Biochemist: The target is a bacterial metal-binding protein, and the binder is a nanobody, numbered sequentially along its chain.

Target: MNEKHTVFVCTTCASTWQDGKRVGVSGGQILFDRLTQLYEEWQLAPEFSLQAVECMSACNSPCVVTFAAAGKCTYVFGTLPAEDSAAAILECASKYHAKNDGLLPWSERPEPLKKGIVARVPPMSS

Starting design: QVQLQESGGGLVQAGGSLRLSCAASGNTSNINVMGWYRQAPGKEREFVASISKRGSTYYADSVKGRFTISRDNAKNTVYLQMNSLKPEDTAVYYCAVTSRRITGYRPYDLYWGQGTQVTVSS

Modelled complex:
């Protein structure tokens, strides 16, 4: 049986490019590594797959994280500070998990996730 | 690969207690979060409780104050003490663990036990 929820993290967000190649560690990679570390102690880790992705087509709004689950709204969050957002992302994912339809009212979202929603996609019908 | 074996299920009267155990074997050095889930007939599987490697716990609202999760890291075993059982606690209880991958886009795998039946009669 697989995890019912996924956190996708764009690891190419906030990249620096030189001569057509990415140099250094992207902001997205920093965020992913921090999330991976916190995931070790996150009690809902068995409910969520944490996955790096190379692009979610939101490069103008770095850093980018997506919450998705069958039967729930899909949220694409942008403008997340790479070094400071990881704990808030997992707190918000815990609230997303608790909602049957995944809807996250503004007042329930931690501050870095209150603004900068890139997209909210309605759930697919069961 | 990690294998999980639950034990301790059975039939109990309402108000009674049971203690579930789940032992992990195989490649256990990378196990992090351990937890318990349950699935009642006709319902989706639901989270019950989890415990991190350092002992931080989290409970579903429906079981707070009645169930206690604990773990023995030396034995890679997680326990669920279930007190004040109610008929609505009747379900198959599953153990689950997260295990760290060395590389890849997914830093953790999720492993599940086969389940143990808990039946609470009125």
């Amino acid at each position: 049986m697989n995890e019912k929820h996924t956190v996708f993290v764009c690891t190419t967000c906030a990249s620096t490019w030189q001569d057509g190649k990415r140099v250094g560690v992207s902001g997205g990679q920093i965020l992913f590594d921090r999330l991976t570390q916190l995931y070790e102690e996150w009690q809902l880790a068995p409910e969520f797959s944490l996955q790096a992705v190379e692009c979610m087509s939101a490069c103008n709004s770095p850093c980018v994280v997506t919450f998705a689950a069958a039967g729930k709204c899909t949220y694409v969050f942008g403008t997340l500070p790479a070094e400071d957002s990881a704990a808030a992302i997992l707190e918000c994912a815990s609230k997303y998990h608790a909602k049957n339809d995944g809807l996250l009212p503004w007042s329930e979202r931690p501050e870095p996730l209150k603004k900068g929603i890139v997209a909210r996609v309605p759930p697919m019908s069961s | 690969q990690v294998q999980l074996q639950e034990s301790g299920g059975g039939l109990v009267q309402a108000g009674g207690s049971l203690r579930l155990s789940c032992a992990a074997s195989g490649n256990t050095s990378n196990i992090n979060v351990m937890g318990w889930y349950r699935q009642a007939p006709g319902k989706e599987r639901e989270f019950v409780a989890s415990i991190s490697k350092r002992g931080s716990t989290y409970y579903a609202d429906s079981v707070k104050g009645r169930f206690t999760i604990s773990r023995d890291n030396a034995k890679n075993t997680v326990y669920l003490q279930m007190n004040s059982l109610k008929p609505e606690d009747t379900a198959v209880y599953y153990c689950a663990v997260t295990s760290r991958r060395i590389t890849g886009y997914r830093p953790y795998d999720l492993y599940w036990g086969q389940g143990t039946q808990v039946t609470v009669s009125s």

How does it sit?

Structural biologist: All the structures and binding effects here are computed, not measured. The nanobody's CDR1 and CDR2 meet the target from E40 to P46. CDR3 runs along the helix bearing target F32, T36 and Y39 and pairs with the neighbouring strand at A52. Framework residues reach target L44, P46, E47 and the N-terminus.

Biochemist: Take S52D with R54Q in CDR2, where both original residues hydrogen-bond to target E41. Would this mutant be a stronger or a weaker candidate for binding?

Structural biologist: Far weaker, it seems, with no reliable predicted placement. Adding a negative charge and removing a positive one beside a glutamate may both be costly.

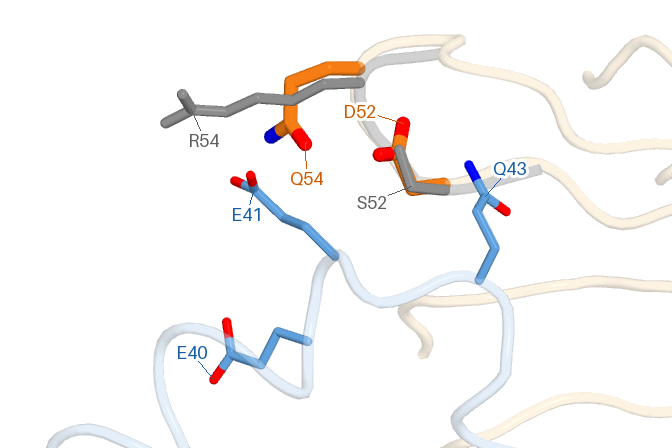
S52D and R54Q near target E40, E41 and Q43, with old side chains gray, new ones orange and target residues blue. These views use one predicted model apiece and draw its polar contacts as dashes; the text counts only contacts that most of the models share.

Biochemist: Binder Y58 rests on target Q43 and L44, while Y105 pairs backbones with A52 and hydrogen-bonds to E54. Is Y58W with Y105R predicted to bind more strongly?

Structural biologist: Yes, it appears to, and both mutations carry forward. W58 spreads over target E41, W42 and Q43, while R105 keeps the backbone pairing and forms a salt bridge with E54. The broader ring, the complementary charge or both could be responsible.

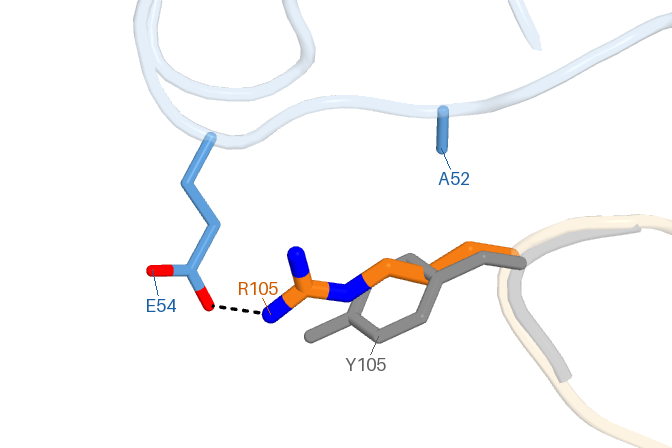
Y105R beside target A52 and E54.

Biochemist: In CDR3, Y108 lies against target T36 and Y39 and hydrogen-bonds to the T36 backbone. How does Y108F stack up against the best design so far?

Structural biologist: Ahead of it in predicted binding, so F108 stays. The hydrogen bond goes, but the ring keeps its packing and also meets target E40. This patch of helix probably values the ring more than the hydroxyl.

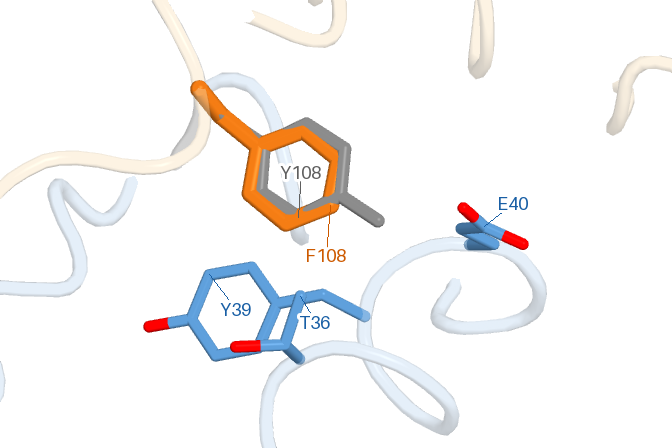
Y108F with target T36, Y39 and E40.

Biochemist: Binder S52 hydrogen-bonds to target E41, and R54 leans on it. Would S52Q with R54M make a stronger or a weaker candidate?

Structural biologist: Much weaker, it seems, and the complex cannot be modelled with confidence. No negative charge is added this time, so losing the compact serine or the positive arginine may be enough.

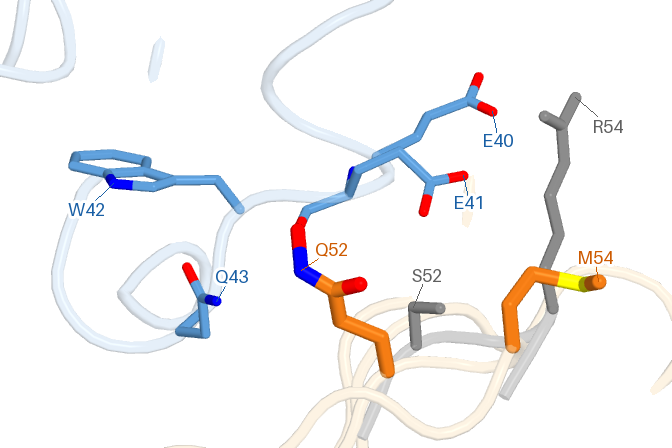
S52Q and R54M near target E40, E41, W42 and Q43.

Biochemist: Binder R100 now forms a salt bridge with target E40, and F108 covers T36, Y39 and E40. Is R100L with F108L predicted to bind more strongly?

Structural biologist: No, it appears to bind far more weakly, without a dependable docked arrangement. The charge pair and the aromatic ring vanish together, so their effects cannot be separated here.

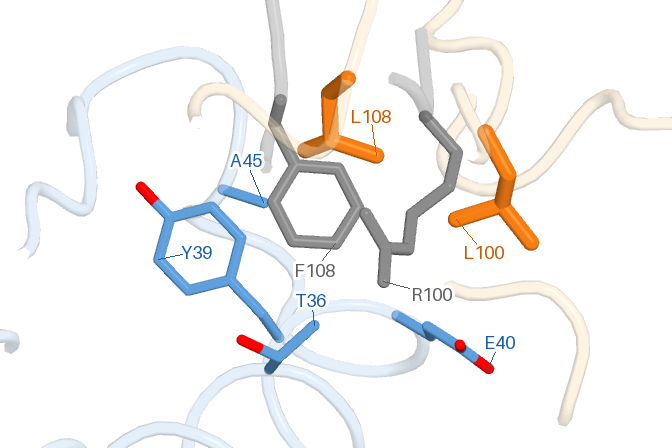
F108L and R100L near target T36, Y39, E40 and A45.

Biochemist: In CDR1, N32 touches target E40. How does N32A compare with the best design so far?

Structural biologist: It comes out ahead in the prediction and is kept. Alanine still touches E40, and framework Y37 hydrogen-bonds to target E47 and the P46 backbone, although binder R45 loses a salt bridge to E47. A smaller side chain may let the surfaces settle together better.

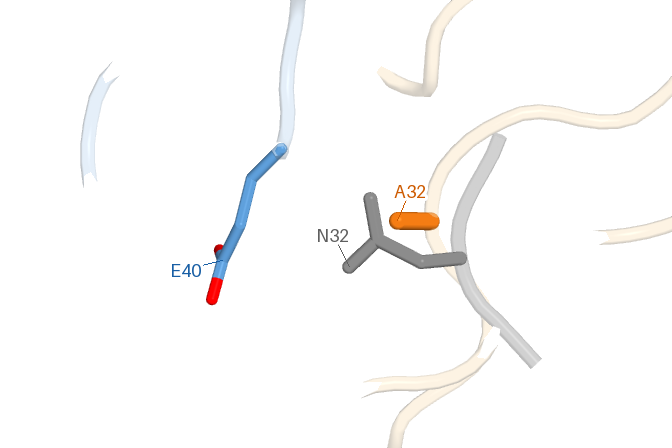
N32A next to target E40.

Biochemist: Binder R100 lies on target T36 as well as pairing with E40. Would R100K be a stronger or a weaker candidate?

Structural biologist: Neither; predicted binding is about equivalent, and arginine stays. Lysine gives up T36 but keeps the E40 salt bridge, suggesting that the charge matters more than the group carrying it.

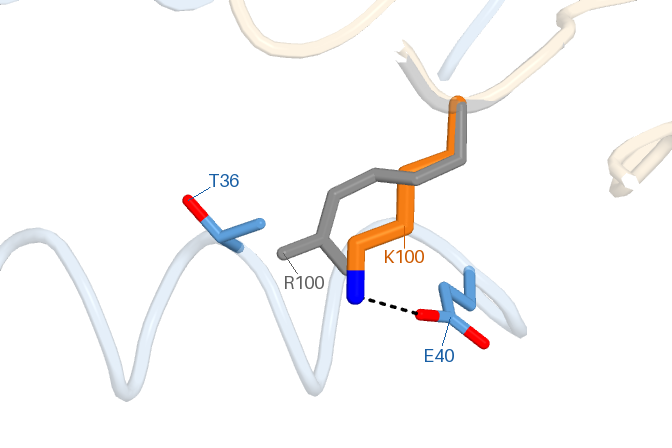
R100K with target T36 and E40.

Biochemist: Binder V33 touches target P46, and P107 nestles against F32, T36 and L50. Is V33M with P107V predicted to bind more strongly?

Structural biologist: No, much more weakly. M33 reaches toward target E40, E41 and W42 instead, and framework F47 loses L44 and P46. V107 keeps proline's partners and adds a backbone hydrogen bond to L50. Methionine's length or the loss of proline's rigidity could be the cause.

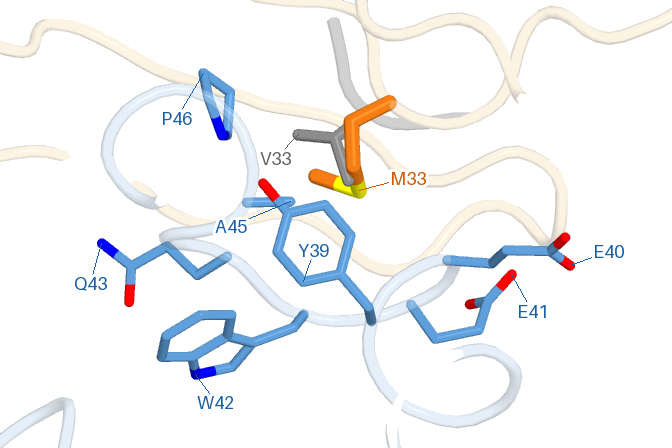
V33M among target Y39, E40, E41, W42, Q43, A45 and P46.

Biochemist: What about S52L with R100I? The serine hydrogen-bonds to target E41, and the arginine contacts T36 and E40. Where does that mutant stand?

Structural biologist: Far behind the best design so far, with no convincing computed complex. Both mutations offer hydrocarbon to glutamates that had polar partners, which is probably a poor exchange.

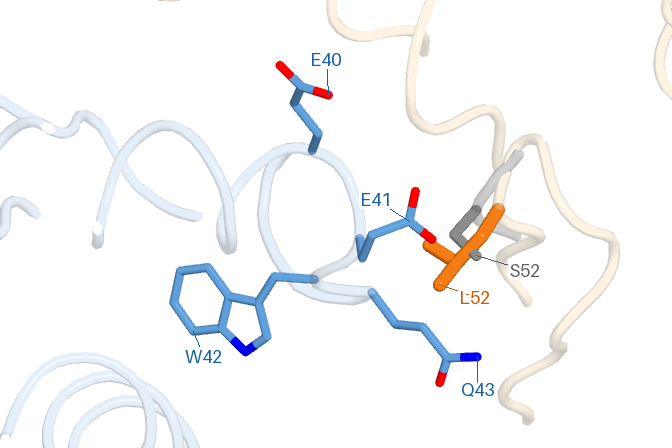
S52L near target E40, E41, W42 and Q43.

Biochemist: Binder L110 sits against target E3 and P46. Would L110G be a stronger or a weaker candidate?

Structural biologist: Far weaker, by the prediction. Glycine makes a backbone hydrogen bond to E3 but loses the packing, and binder Y37 loses its hydrogen bonds to P46 and E47. Leucine probably fills space here and may also steady CDR3.

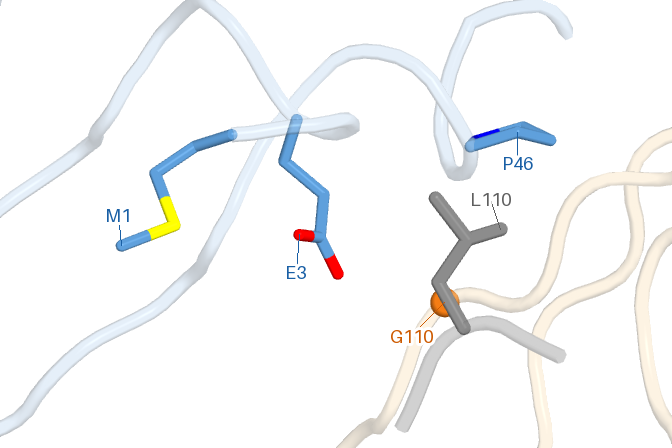
L110G with target M1, E3 and P46.

Biochemist: Another mutant combines T57S with L110I. Binder T57 hydrogen-bonds through its backbone to target Q43, and L110 touches E3 and P46. Is it predicted to bind more strongly?

Structural biologist: No, it appears weaker. I110 keeps leucine's partners, but S57 has no lasting contact, and the Y37 hydrogen bonds are lost. Either mutation might shift the fit, even though both are conservative.

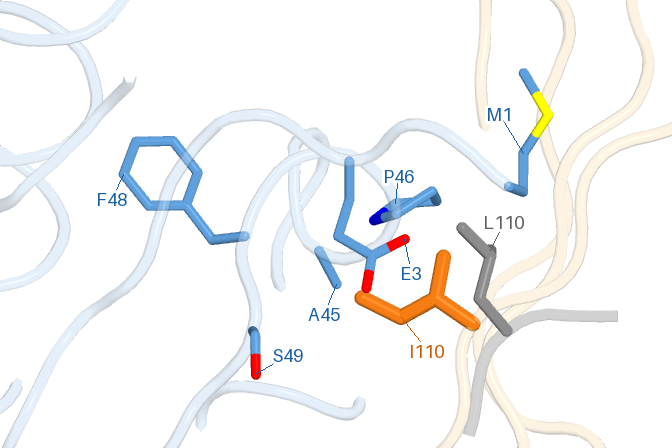
L110I near target M1, E3, A45, P46, F48 and S49.

Biochemist: The ring of binder F108 covers target T36, Y39 and E40. How does F108E fare against the best design so far?

Structural biologist: It falls far behind, and the prediction finds no trustworthy pose. Glutamate removes the aromatic surface and brings negative charge close to E40, both likely to be unfavorable.

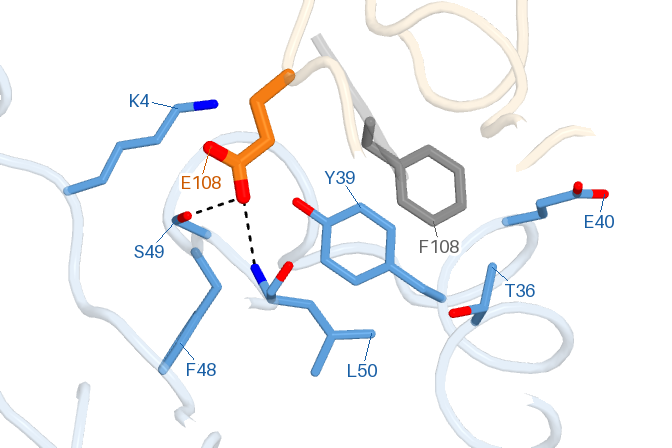
F108E near target K4, T36, Y39, E40, F48, S49 and L50.

Biochemist: Binder G104 only grazes target F32. Would G104Y be a stronger or a weaker candidate?

Structural biologist: Neither; it seems equivalent, so glycine remains. The modelled tyrosine hydrogen-bonds to target T11 and Q29 and lies against Q29, while binder R105 loses its packing on A52. The gains and the loss may cancel.

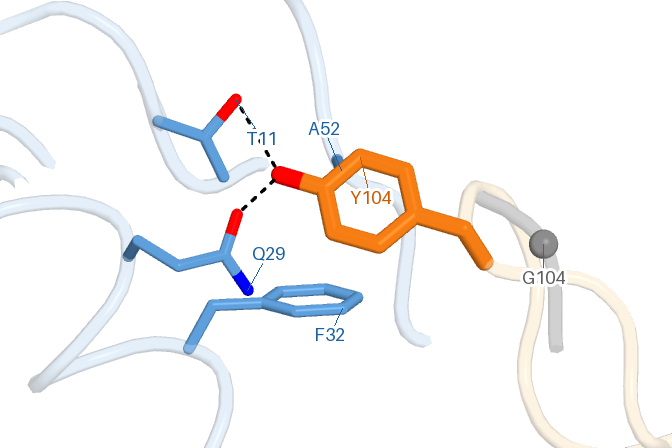
G104Y with target T11, Q29, F32 and A52.

Biochemist: Binder K53 makes only glancing contact with target E41. Is K53A predicted to bind more strongly?

Structural biologist: No, it appears to bind more weakly. Alanine makes no persistent contact, and binder Y37 and F47 lose interactions around target P46. So faint an original contact hardly explains this, though lysine may attract the nearby glutamates from a distance.

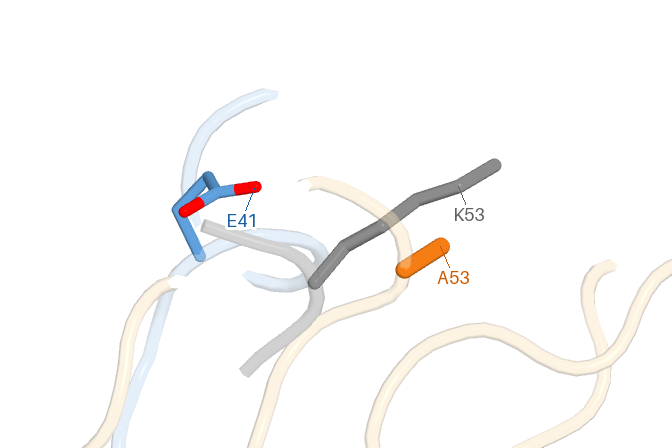
K53A near target E41.

Biochemist: R100S replaces the arginine that touches target T36 and pairs with E40. How does it stack up against the best design so far?

Structural biologist: Far behind in predicted binding. Serine scarcely reaches E40, and binder F47 loses target L44 and P46. Since lysine is tolerated, this position probably needs a long, positively charged side chain.

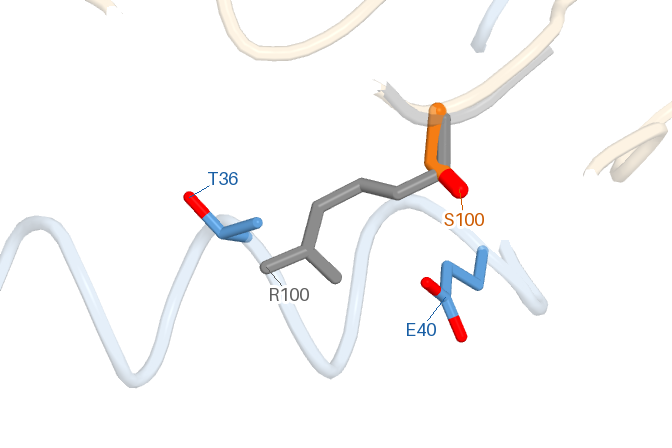
R100S with target T36 and E40.

Biochemist: Binder S50 hydrogen-bonds to the backbone of target Q43, and P107 fits against F32, T36 and L50. Would S50T with P107L be a stronger or a weaker candidate?

Structural biologist: Much weaker, the prediction suggests. T50 keeps the hydrogen bond, but L107 no longer reaches target L50, and binder F47 leaves L44 and P46. Proline's shape may suit that hydrophobic patch, although threonine's extra methyl could also contribute.

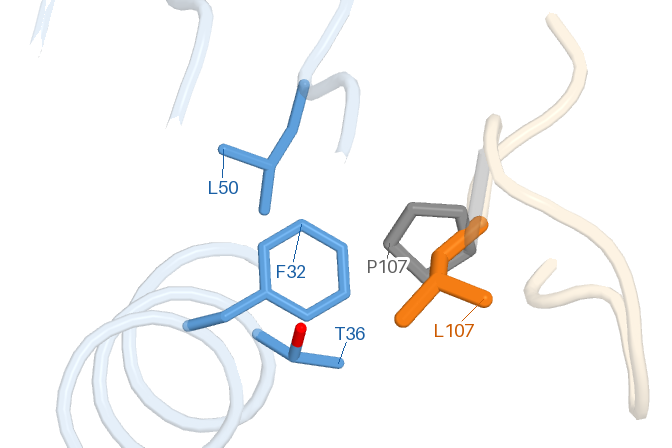
P107L with target F32, T36 and L50.

Biochemist: Binder A32 touches target E40. Is A32R predicted to bind more strongly?

Structural biologist: No, it appears weaker, even though arginine forms a salt bridge with E40. Binder Y37 loses its hydrogen bonds, and F47 loses target P46. With alanine ahead of both asparagine and arginine, small size seems to matter more here than charge.

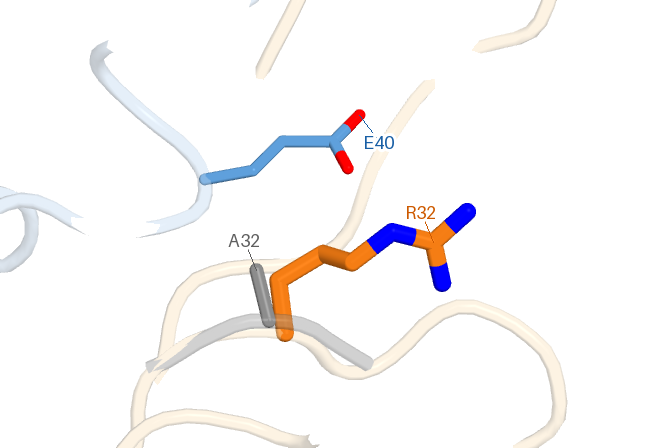
A32R next to target E40.

Biochemist: S50L changes the serine that hydrogen-bonds to the target's Q43 backbone. How does it compare with the best design so far?

Structural biologist: It is predicted to fall behind. Leucine lies against target Q43 and P46 but cannot supply that hydrogen bond, and binder F47 loses L44 and P46. The extra bulk may displace neighbouring framework contacts.

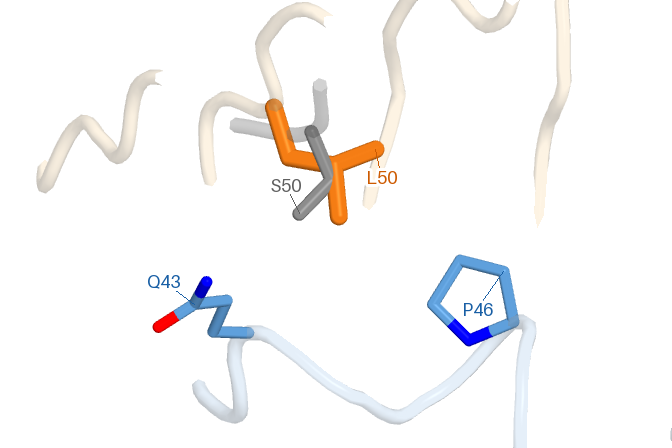
S50L with target Q43 and P46.

Biochemist: Which design is best overall?

Structural biologist: The one carrying N32A, Y58W, Y105R and Y108F. It is predicted to bind far better than the start, with a confidently modelled interface.

Final design: QVQLQESGGGLVQAGGSLRLSCAASGNTSNIAVMGWYRQAPGKEREFVASISKRGSTWYADSVKGRFTISRDNAKNTVYLQMNSLKPEDTAVYYCAVTSRRITGRRPFDLYWGQGTQVTVSS

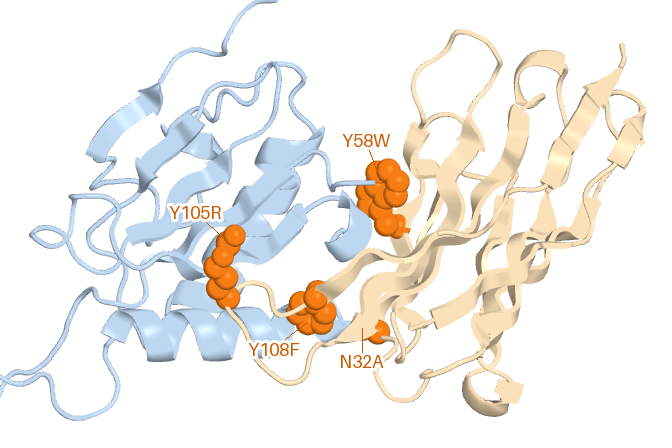
The whole final complex, with the target pale blue, the binder pale orange and side chains that differ from the start as orange spheres.

Biochemist: So what does this target want from a binder?

Structural biologist: Along the helix at target T36, Y39 and E40, the predictions favor phenylalanine at binder position 108, arginine or lysine at 100, and a small residue at 32. Around target Q43 and P46, they favor serine at 50 for its hydrogen bond and hydrophobic bulk at 110. Framework Y37 and F47 also sit there, and weaker mutants often lose some of their contacts.

Near target E41, the predictions favor keeping binder K53, along with S52 and R54, though those two only change in combinations. The same caution applies to keeping V33, T57 and P107. W58 and R105 help as a pair, but the final model lacks the salt bridge from R105 to target E54, so that bridge is an uncertain explanation.

The predictions argue against putting negative charge beside target E40 and E41, removing the positive charges facing them, shrinking binder 110 to glycine, or placing bulky residues at 32 and 50. An added salt bridge or hydrogen bond is no guarantee of better predicted binding, especially when existing contacts are lost.